# Fitting an antibody to the helices of an ESAT-6-like protein

The surface this antibody covers is mostly helical, lined with charged and polar side chains and only a few hydrophobic ones. It belongs to an ESAT-6-like protein from Chloroflexota.

Target sequence: MTDEIRMDYGLMEDMSKTFQMSVEQLQDTLSAMQNVANELEDGALLGRGGDAFTEAIRNKLSPAISRLIEKFQELAEDVNKAMEDMRSADTSTERMY

Starting antibody Fv: VH: EVQLLESGGDLIQPGGSLRLSCAASGVTISDYVMSWVRQAPGKGLEWVSIIYADGYIKYADSVKGRFTISRDNSKNTLYLQMHSLRAEDTAVYYCARAQDLYNMDVWGKGTTVTVSS VL: DIVMTQSPSFLSASVGDRVTITCRASQGINTFLAWYQQKPGKAPKLLIQAASDLQSGVPSRFSGSGSGTEFTLTISSLQPEDFATYYCQQALVLPLTFGQGTKVEIK

Backbone model:
């Protein structure tokens, strides 16, 4: 039981860190997508085809990425909460010993 | 060119229901993230609800279960159906278009909801 | 939830003054910050998106800066028409959250 808890805890730390890194990477992706749209609107791709493309970036792709960020933030918080509960349980067990 | 016009605000008793409308012109609202934002008298701005172009919907915790956002694409109109109204729901309700994620670049004039006995 | 904290809540300044309003996010939001101006009895007006990108028709005396958790709105030379309340908003994730506002009065 103690070894199982410690092995799960280590994996959970790695999961939380991965989710937080993913949030940061997705934020950078959003920023990069906005820069692409800005560059296209500034003259790299003019006309109706370019307008439709930048509209899709700004109003379809970007909101989808934001929803992924929200999901990863929730997962990171859930993992941190579970680790906190496991630490409290381990502390209670140690007191009994 | 893009205009949003809210209506349906009224004086109502606690526990009552209202439906707010936001008529849009110069824009196809189903192509955008659309939002309701409210402002209590003398207070700041509070986000209420959002509907994405694909129809995904989210609510602020303070209104979840009581308010329903919807749209009628054939009328190019956004709605906010409010039930179980409370005094703390008293506010001016704004309809807004969001662009480039959540930047609200077009706002309506607002419609006033007063919840009082 | 990402808490947005504005400072100051109220300021009074003379025409021609340089005014700075700050906004802090409780966690990193990259450059996904918007600034709004609201005059009494009117809807908010978007001034700046992406921390520093001025909206079309906004006077060049308005500027924004910052990234991560710290952001500023600067009015380089305050004009009588700049009397308003200013709000910051994080524009990254739901729930959307606003600062409490900064009321600017002209003396």
């Amino acid at each position: 039981m103690t070894d199982e808890i410690r092995m799960d805890y280590g994996l959970m730390e790695d999961m939380s860190k991965t989710f937080q890194m993913s949030v940061e990477q997705l934020q950078d992706t959003l920023s990069a997508m906005q820069n692409v749209a800005n560059e296209l609107e500034d003259g790299a791709l003019l006309g109706r085809g370019g307008d439709a493309f930048t509209e899709a970036i700004r109003n379809k792709l970007s909101p989808a990425i934001s929803r992924l960020i929200e999901k990863f933030q929730e997962l990171a918080e859930d993992v941190n909460k579970a680790m906190e509960d496991m630490r409290s349980a381990d502390t209670s067990t140690e007191r009994m010993y | 060119e893009v205009q949003l016009l809210e209506s349906g605000g009224d004086l109502i008793q606690p526990g009552g229901s209202l439906r707010l409308s936001c008529a849009a012109s110069g824009v196809t609202i189903s192509d955008y993230v659309m939002s309701w934002v409210r402002q209590a008298p003398g207070k700041g701005l509070e986000w209420v609800s959002i509907i994405y172009a694909d129809g995904y919907i989210k609510y602020a915790d303070s209104v979840k279960g009581r308010f329903t956002i919807s749209r009628d694409n054939s009328k190019n109109t956004l709605y906010l159906q409010m039930h179980s109204l409370r005094a703390e729901d008293t506010a001016v309700y704004y309809c807004a278009r969001a662009q480039d994620l959540y930047n609200m670049d077009v706002w309506g004039k607002g419609t006033t909801v007063t919840v009082s006995s | 939830d990402i808490v947005m904290t504005q400072s100051p809540s109220f300021l009074s300044a003379s025409v021609g003054d340089r005014v700075t309003i700050t906004c802090r996010a409780s966690q990193g939001i990259n450059t996904f910050l918007a600034w709004y101006q609201q005059k009494p009895g009117k809807a908010p007006k978007l001034l700046i998106q992406a921390a520093s990108d001025l909206q079309s028709g906004v006077p060049s005396r308005f500027s924004g800066s910052g990234s991560g958790t710290e952001f500023t709105l600067t009015i380089s030379s305050l004009q009588p028409e700049d009397f308003a309340t200013y709000y910051c908003q994080q524009a990254l994730v739901l729930p959307l959250t606003f600062g409490q506002g900064t009321k600017v009065e002209i003396k």

All structures and outcomes here are computed predictions, with nothing measured. H: and L: mark the antibody's heavy and light chains, each numbered sequentially, and unprefixed residues belong to the target. Each trial modifies the template, the best design so far.

## Trial 1: H:Tyr32→Ile + L:Leu94→Tyr

Q: What happens with isoleucine in CDR-H1 and tyrosine in CDR-L3?

A: The predicted loss is large. In the template, H:Tyr32 rests against Asn59, while L:Leu94 touches Glu70 and hydrogen-bonds to it through the backbone. The variant cannot be placed reliably, leaving the cause unclear.

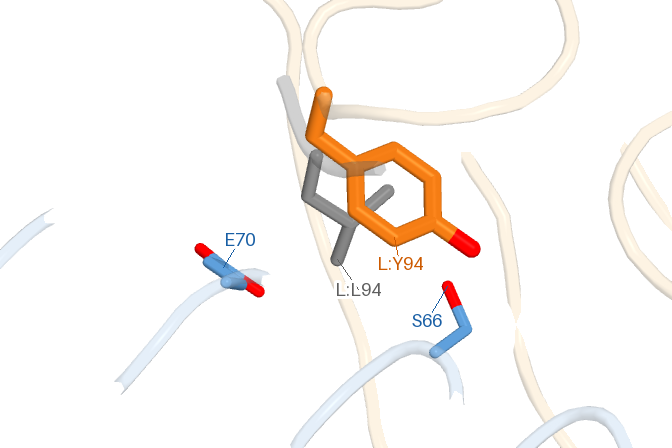
L:Leu94→Tyr near Ser66 and Glu70, with the old side chain gray, the new one orange and target residues blue. Each close-up shows one of several predicted models, with close polar atoms joined by dashes; some don't hold up in repeat predictions, and the text doesn't count them.

## Trial 2: H:Tyr52→Trp + L:Thr31→Val

Q: How do a larger ring in CDR-H2 and valine in CDR-L1 fare?

A: The calculation disfavors them. Tryptophan meets Pro63 and Arg67 as tyrosine did, and L:31 still only grazes Ser31. Backbone hydrogen bonds from L:Gly28 to Gln27 and L:Leu92 to Ser66 disappear, perhaps because extra bulk shifts the antibody.

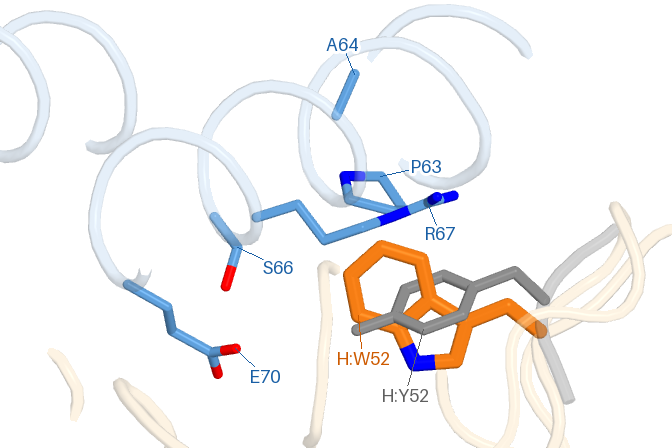
H:Tyr52→Trp beside Pro63 and Arg67.

## Trial 3: L:Ala50→Thr + L:Val93→His

Q: What do polar replacements in CDR-L2 and CDR-L3 bring?

A: Predicted affinity decreases. L:Thr50 hydrogen-bonds to Gln34, where alanine had no lasting contact. L:His93 bonds to Gln73 but abandons valine's packing against Ile69 and Glu70, and several contacts elsewhere fade. Exposed hydrogen bonds, which compete with water, may not repay the lost packing.

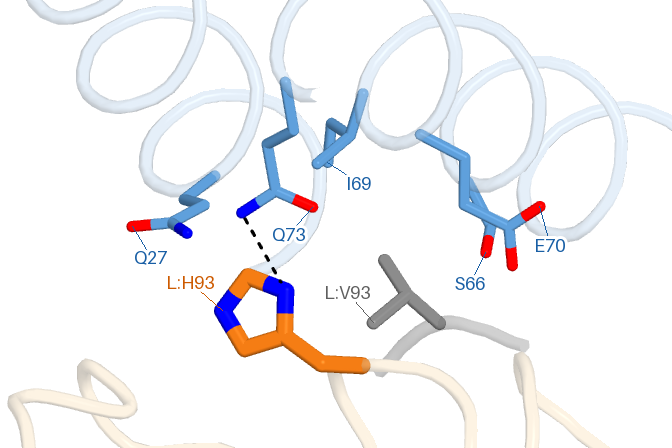
L:Val93→His near Ile69, Glu70 and Gln73.

## Trial 4: H:Asp100→Tyr

Q: What if an acid in CDR-H3 becomes aromatic?

A: The result is a predicted loss. Tyrosine lies against Gln34 and Arg58 but cannot form aspartate's salt bridge to Arg58, and L:Leu94 loses hold of Glu70. A compact polar residue probably suits this spot better.

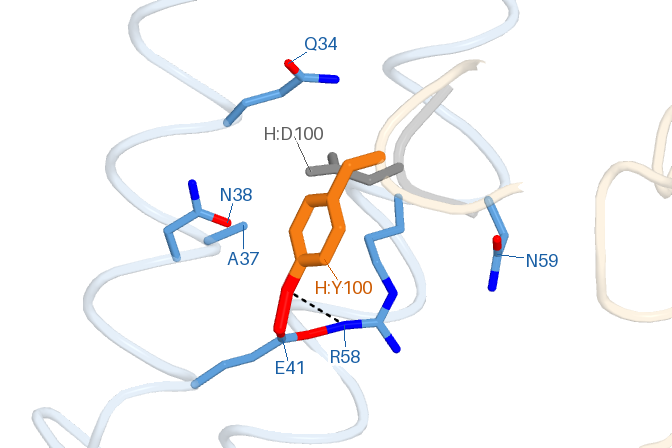
H:Asp100→Tyr near Gln34 and Arg58.

## Trial 5: H:Tyr52→Leu

Q: How does leucine compare with tyrosine in CDR-H2?

A: It brings a predicted gain and becomes part of the template. Leucine only brushes Pro63 and Arg67, where tyrosine packed, and H:Tyr102 loses its hydrogen bond to Ser66. However, H:Lys58 gains a salt bridge to Glu70. The smaller side chain may let this loop settle more comfortably.

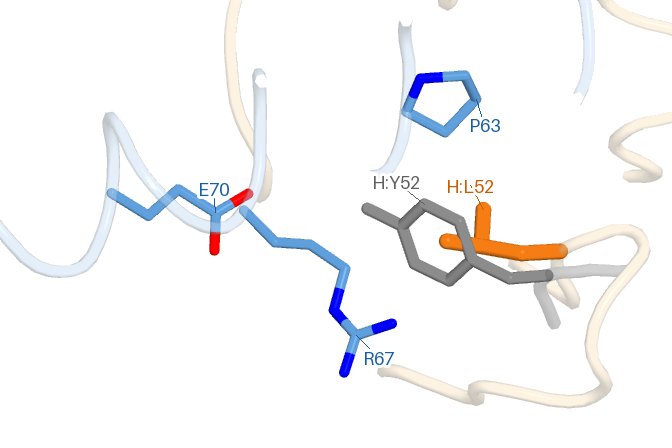
H:Tyr52→Leu with Pro63, Arg67 and Glu70.

## Trial 6: H:Tyr56→Ser + H:Asp100→Asn

Q: What comes of small, neutral side chains in CDR-H2 and CDR-H3?

A: Predicted affinity is essentially unchanged, so the template stays. H:Ser56 hydrogen-bonds to Arg67 in place of ring packing. H:Asn100 exchanges the Arg58 salt bridge for hydrogen bonds to Arg58, Gln34 and, through its backbone, Asn59. These may compensate for the missing charge.

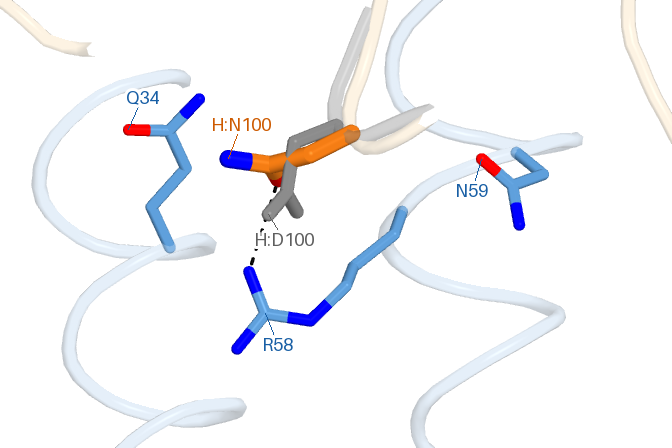
H:Asp100→Asn among Gln34, Arg58 and Asn59.

## Trial 7: L:Asn30→Leu

Q: What happens when an amide in CDR-L1 turns hydrophobic?

A: The replacement is disfavored by the calculation. Leucine keeps asparagine's contact with Gln27, but its side chain cannot hydrogen-bond to Asp28. L:Gly28 also releases Gln27 and L:Phe32 leaves Ser31, suggesting that asparagine helps seat the whole loop.

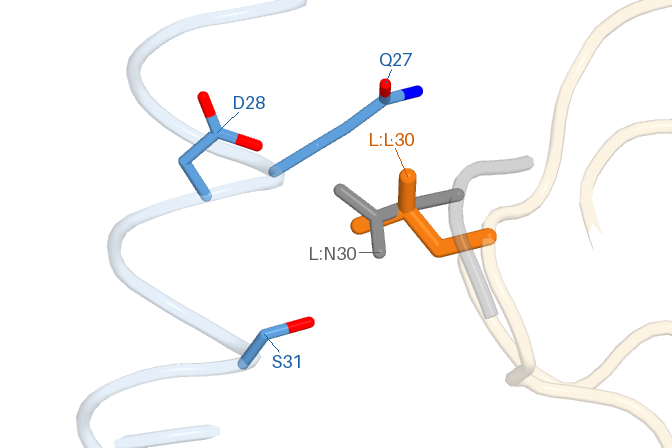
L:Asn30→Leu beside Gln27 and Asp28.

## Trial 8: H:Gln99→Lys

Q: What does a positive charge do in CDR-H3?

A: The prediction hardly moves, and the template stands. Glutamine only skims Asn59, and lysine finds no regular partner, so probably neither contributes much. A backbone hydrogen bond between H:Leu101 and Arg58 drops out without evident cost.

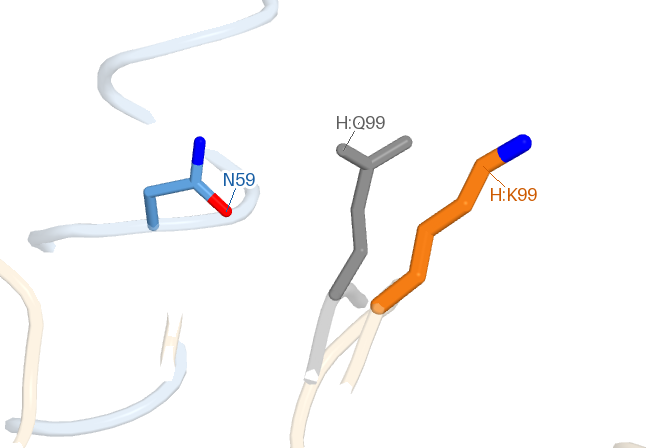
H:Gln99→Lys near Asn59.

## Trial 9: H:Tyr56→Phe + H:Gln99→Tyr

Q: How do phenylalanine in CDR-H2 and tyrosine in CDR-H3 fare?

A: Predicted affinity increases, and both join the template. H:Phe56 lies against Arg67 as tyrosine did. H:Tyr99 goes well beyond glutamine's glancing contact, packing against Arg48, Glu55, Arg58 and Asn59 and hydrogen-bonding to Glu55. H:Asp105 also gains a salt bridge to Arg48. Tyrosine's ring and hydroxyl plausibly suit this charged patch, though the two replacements are not tested separately.

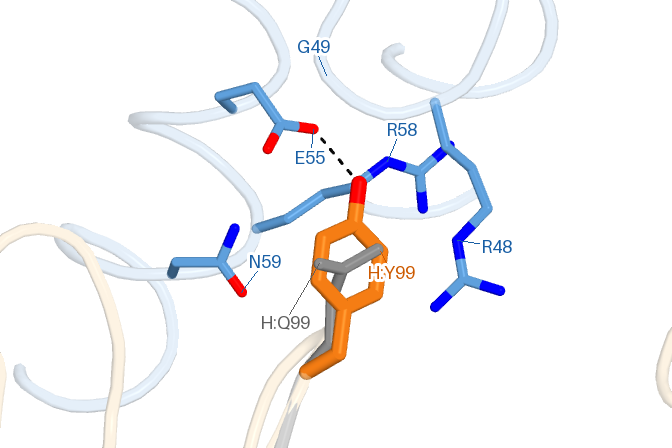
H:Gln99→Tyr among Arg48, Glu55, Arg58 and Asn59.

## Trial 10: H:Leu101→Tyr

Q: What follows from an aromatic ring in the middle of CDR-H3?

A: Predicted affinity decreases sharply. Leucine nestles against Ser62 and Pro63, its backbone hydrogen-bonded to that of Arg58. With tyrosine, no dependable binding arrangement emerges. The ring may be too large for a position so close to the helix.

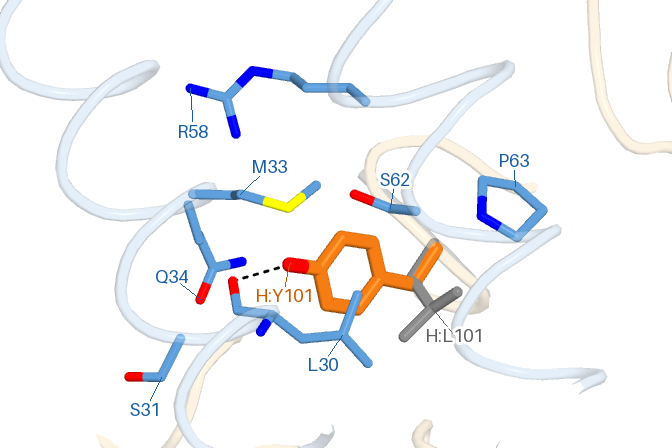
H:Leu101→Tyr near Arg58, Ser62 and Pro63.

## Trial 11: L:Val93→Thr + L:Leu94→His

Q: How does a more polar CDR-L3 perform?

A: The calculation is indifferent, and neither replacement is kept. Threonine, shaped much like valine, preserves the packing against Ile69 and Glu70. Histidine retains the backbone bond to Glu70 and adds side-chain packing and hydrogen bonding there, to no apparent benefit.

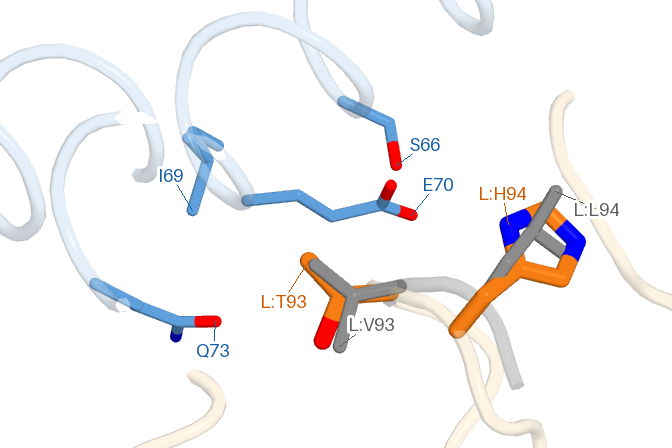
L:Val93→Thr + L:Leu94→His beside Ile69 and Glu70.

## Trial 12: L:Gly28→Thr + L:Asn30→Tyr

Q: What is the effect of larger side chains in CDR-L1?

A: A large predicted loss follows. L:Tyr30 still touches Gln27 and hydrogen-bonds to Asp28, but L:Thr28 lacks glycine's backbone bond to Gln27. Farther away, H:Tyr99 and H:Asp105 both lose Arg48. The added bulk may tilt the antibody, although either replacement could be responsible.

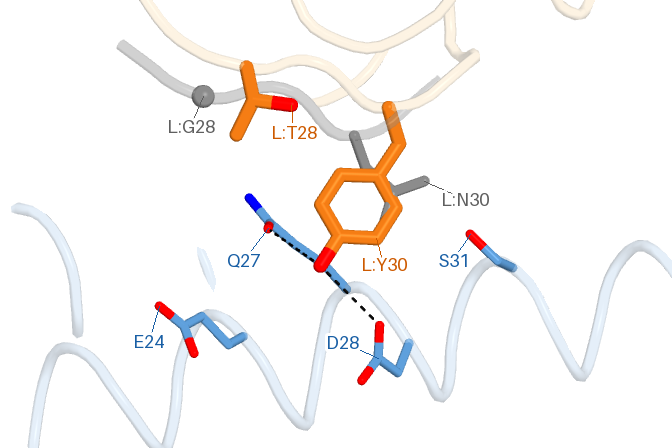
L:Gly28→Thr + L:Asn30→Tyr near Gln27 and Asp28.

## Trial 13: H:Tyr99→Asp + H:Asp100→Leu

Q: What if CDR-H3's acid moves back one position and leucine takes its place?

A: The pair is strongly disfavored by the calculation. It removes tyrosine's broad contact and the H:Asp100 side chain, which bridges to Arg58 and hydrogen-bonds to Gln34. No trustworthy complex emerges, though an acid near Glu55 and a hydrophobe among polar partners are both plausible liabilities.

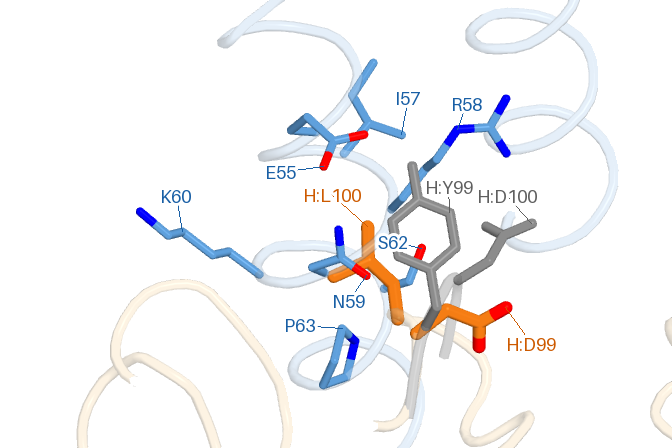
H:Tyr99→Asp + H:Asp100→Leu laid onto the template's pose, near Glu55, Arg58 and Asn59.

## Trial 14: H:Tyr99→Phe + H:Tyr102→Arg

Q: What happens when CDR-H3 exchanges its tyrosines for phenylalanine and arginine?

A: Predicted affinity decreases steeply. Phenylalanine lacks the hydroxyl for bonding to Glu55, while arginine replaces a ring resting on Ser66 and brings positive charge toward Arg67. Either could hurt, but the modelled placement is too uncertain to say.

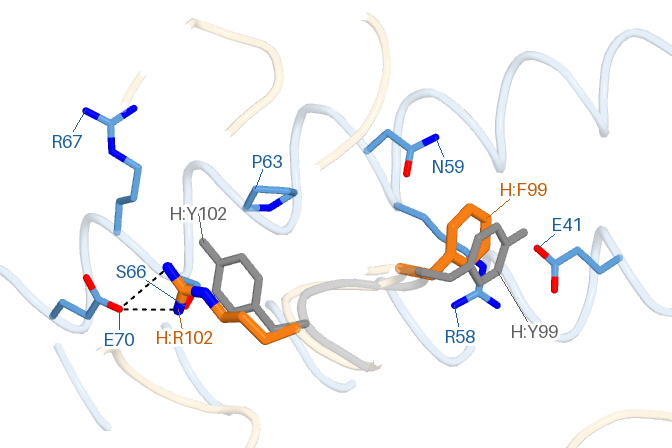
H:Tyr99→Phe + H:Tyr102→Arg with Arg58, Asn59, Ser66 and Arg67.

## Trial 15: H:Leu52→Glu + H:Phe56→Tyr

Q: How does CDR-H2 respond to an acid and a restored tyrosine?

A: The prediction stays about level, leaving the template in place. In that template H:Leu52 packs against Pro63 and Arg67, and glutamate trades this for a salt bridge to Arg67. Either ring at H:56 contacts Arg67, while L:Leu94 loses its bond to Glu70. The gains and losses seem to cancel.

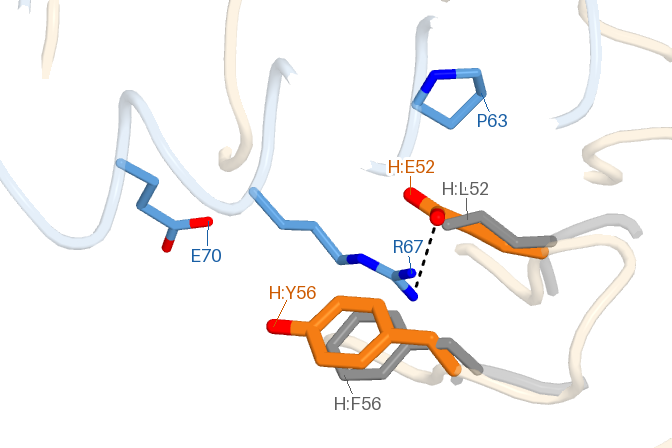
H:Leu52→Glu + H:Phe56→Tyr around Pro63 and Arg67.

## Trial 16: H:Phe56→Tyr + L:Phe32→Asn

Q: What does the same tyrosine do alongside asparagine in CDR-L1?

A: This pair gives a predicted loss. H:Tyr56 keeps the Arg67 contact, but L:Asn32 scarcely reaches Leu30, whereas phenylalanine covered Leu30 and Ser31. H:Tyr99 also slips off Arg48. Losing the light-chain ring is the likelier cause, since tyrosine at H:56 appears tolerated in other designs.

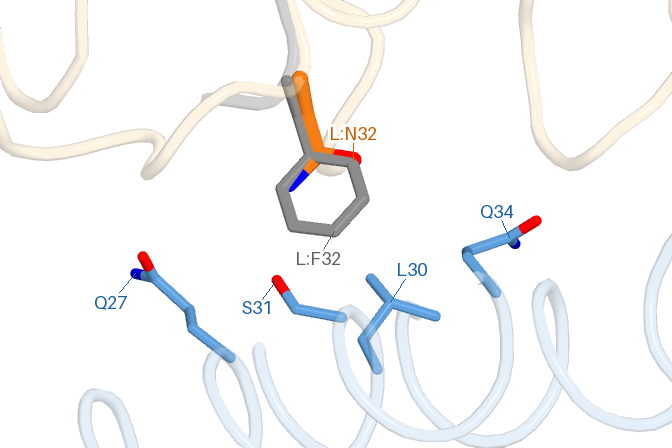
L:Phe32→Asn near Leu30 and Ser31.

## The resulting design

The best design comes from trial 9 and carries H:Tyr52→Leu + H:Tyr56→Phe + H:Gln99→Tyr. Its interface is modelled with confidence, and its predicted gain over the start is large.

Final sequence: VH: EVQLLESGGDLIQPGGSLRLSCAASGVTISDYVMSWVRQAPGKGLEWVSIILADGFIKYADSVKGRFTISRDNSKNTLYLQMHSLRAEDTAVYYCARAYDLYNMDVWGKGTTVTVSS VL: DIVMTQSPSFLSASVGDRVTITCRASQGINTFLAWYQQKPGKAPKLLIQAASDLQSGVPSRFSGSGSGTEFTLTISSLQPEDFATYYCQQALVLPLTFGQGTKVEIK

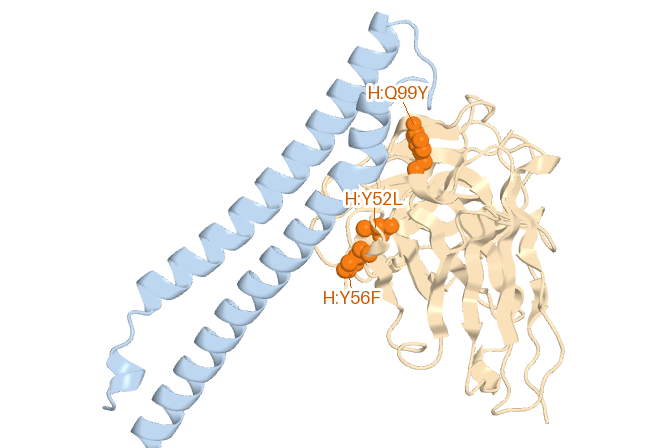
The whole final complex, with the target pale blue, the antibody pale orange and the changed side chains as orange spheres.

## What this target wants

The predictions favor an interface centered on CDR-H3: tyrosine at H:99 between Arg48, Glu55 and Arg58, a small polar residue at H:100 facing Gln34 and Arg58, and leucine at H:101 against Ser62 and Pro63. H:Tyr102 covers Ser66, and H:Asp105 pairs with Arg48.

In CDR-H2, they favor a medium-sized side chain at H:52, with H:Asp54 and H:Lys58 supplying opposite charges to Arg67 and Glu70. H:56 appears more permissive. On the light chain, they favor keeping L:Gly28 and L:Asn30 at Gln27 and Asp28, L:Phe32 over Leu30, and a valine-like shape at L:93 against Ile69.

The clearest things to avoid, each disfavored by the calculation on its own, are tyrosine at H:100 or H:101 and leucine at L:30. Paired replacements also counsel caution with a bulkier CDR-L1 and with trading established packing for extra hydrogen bonds.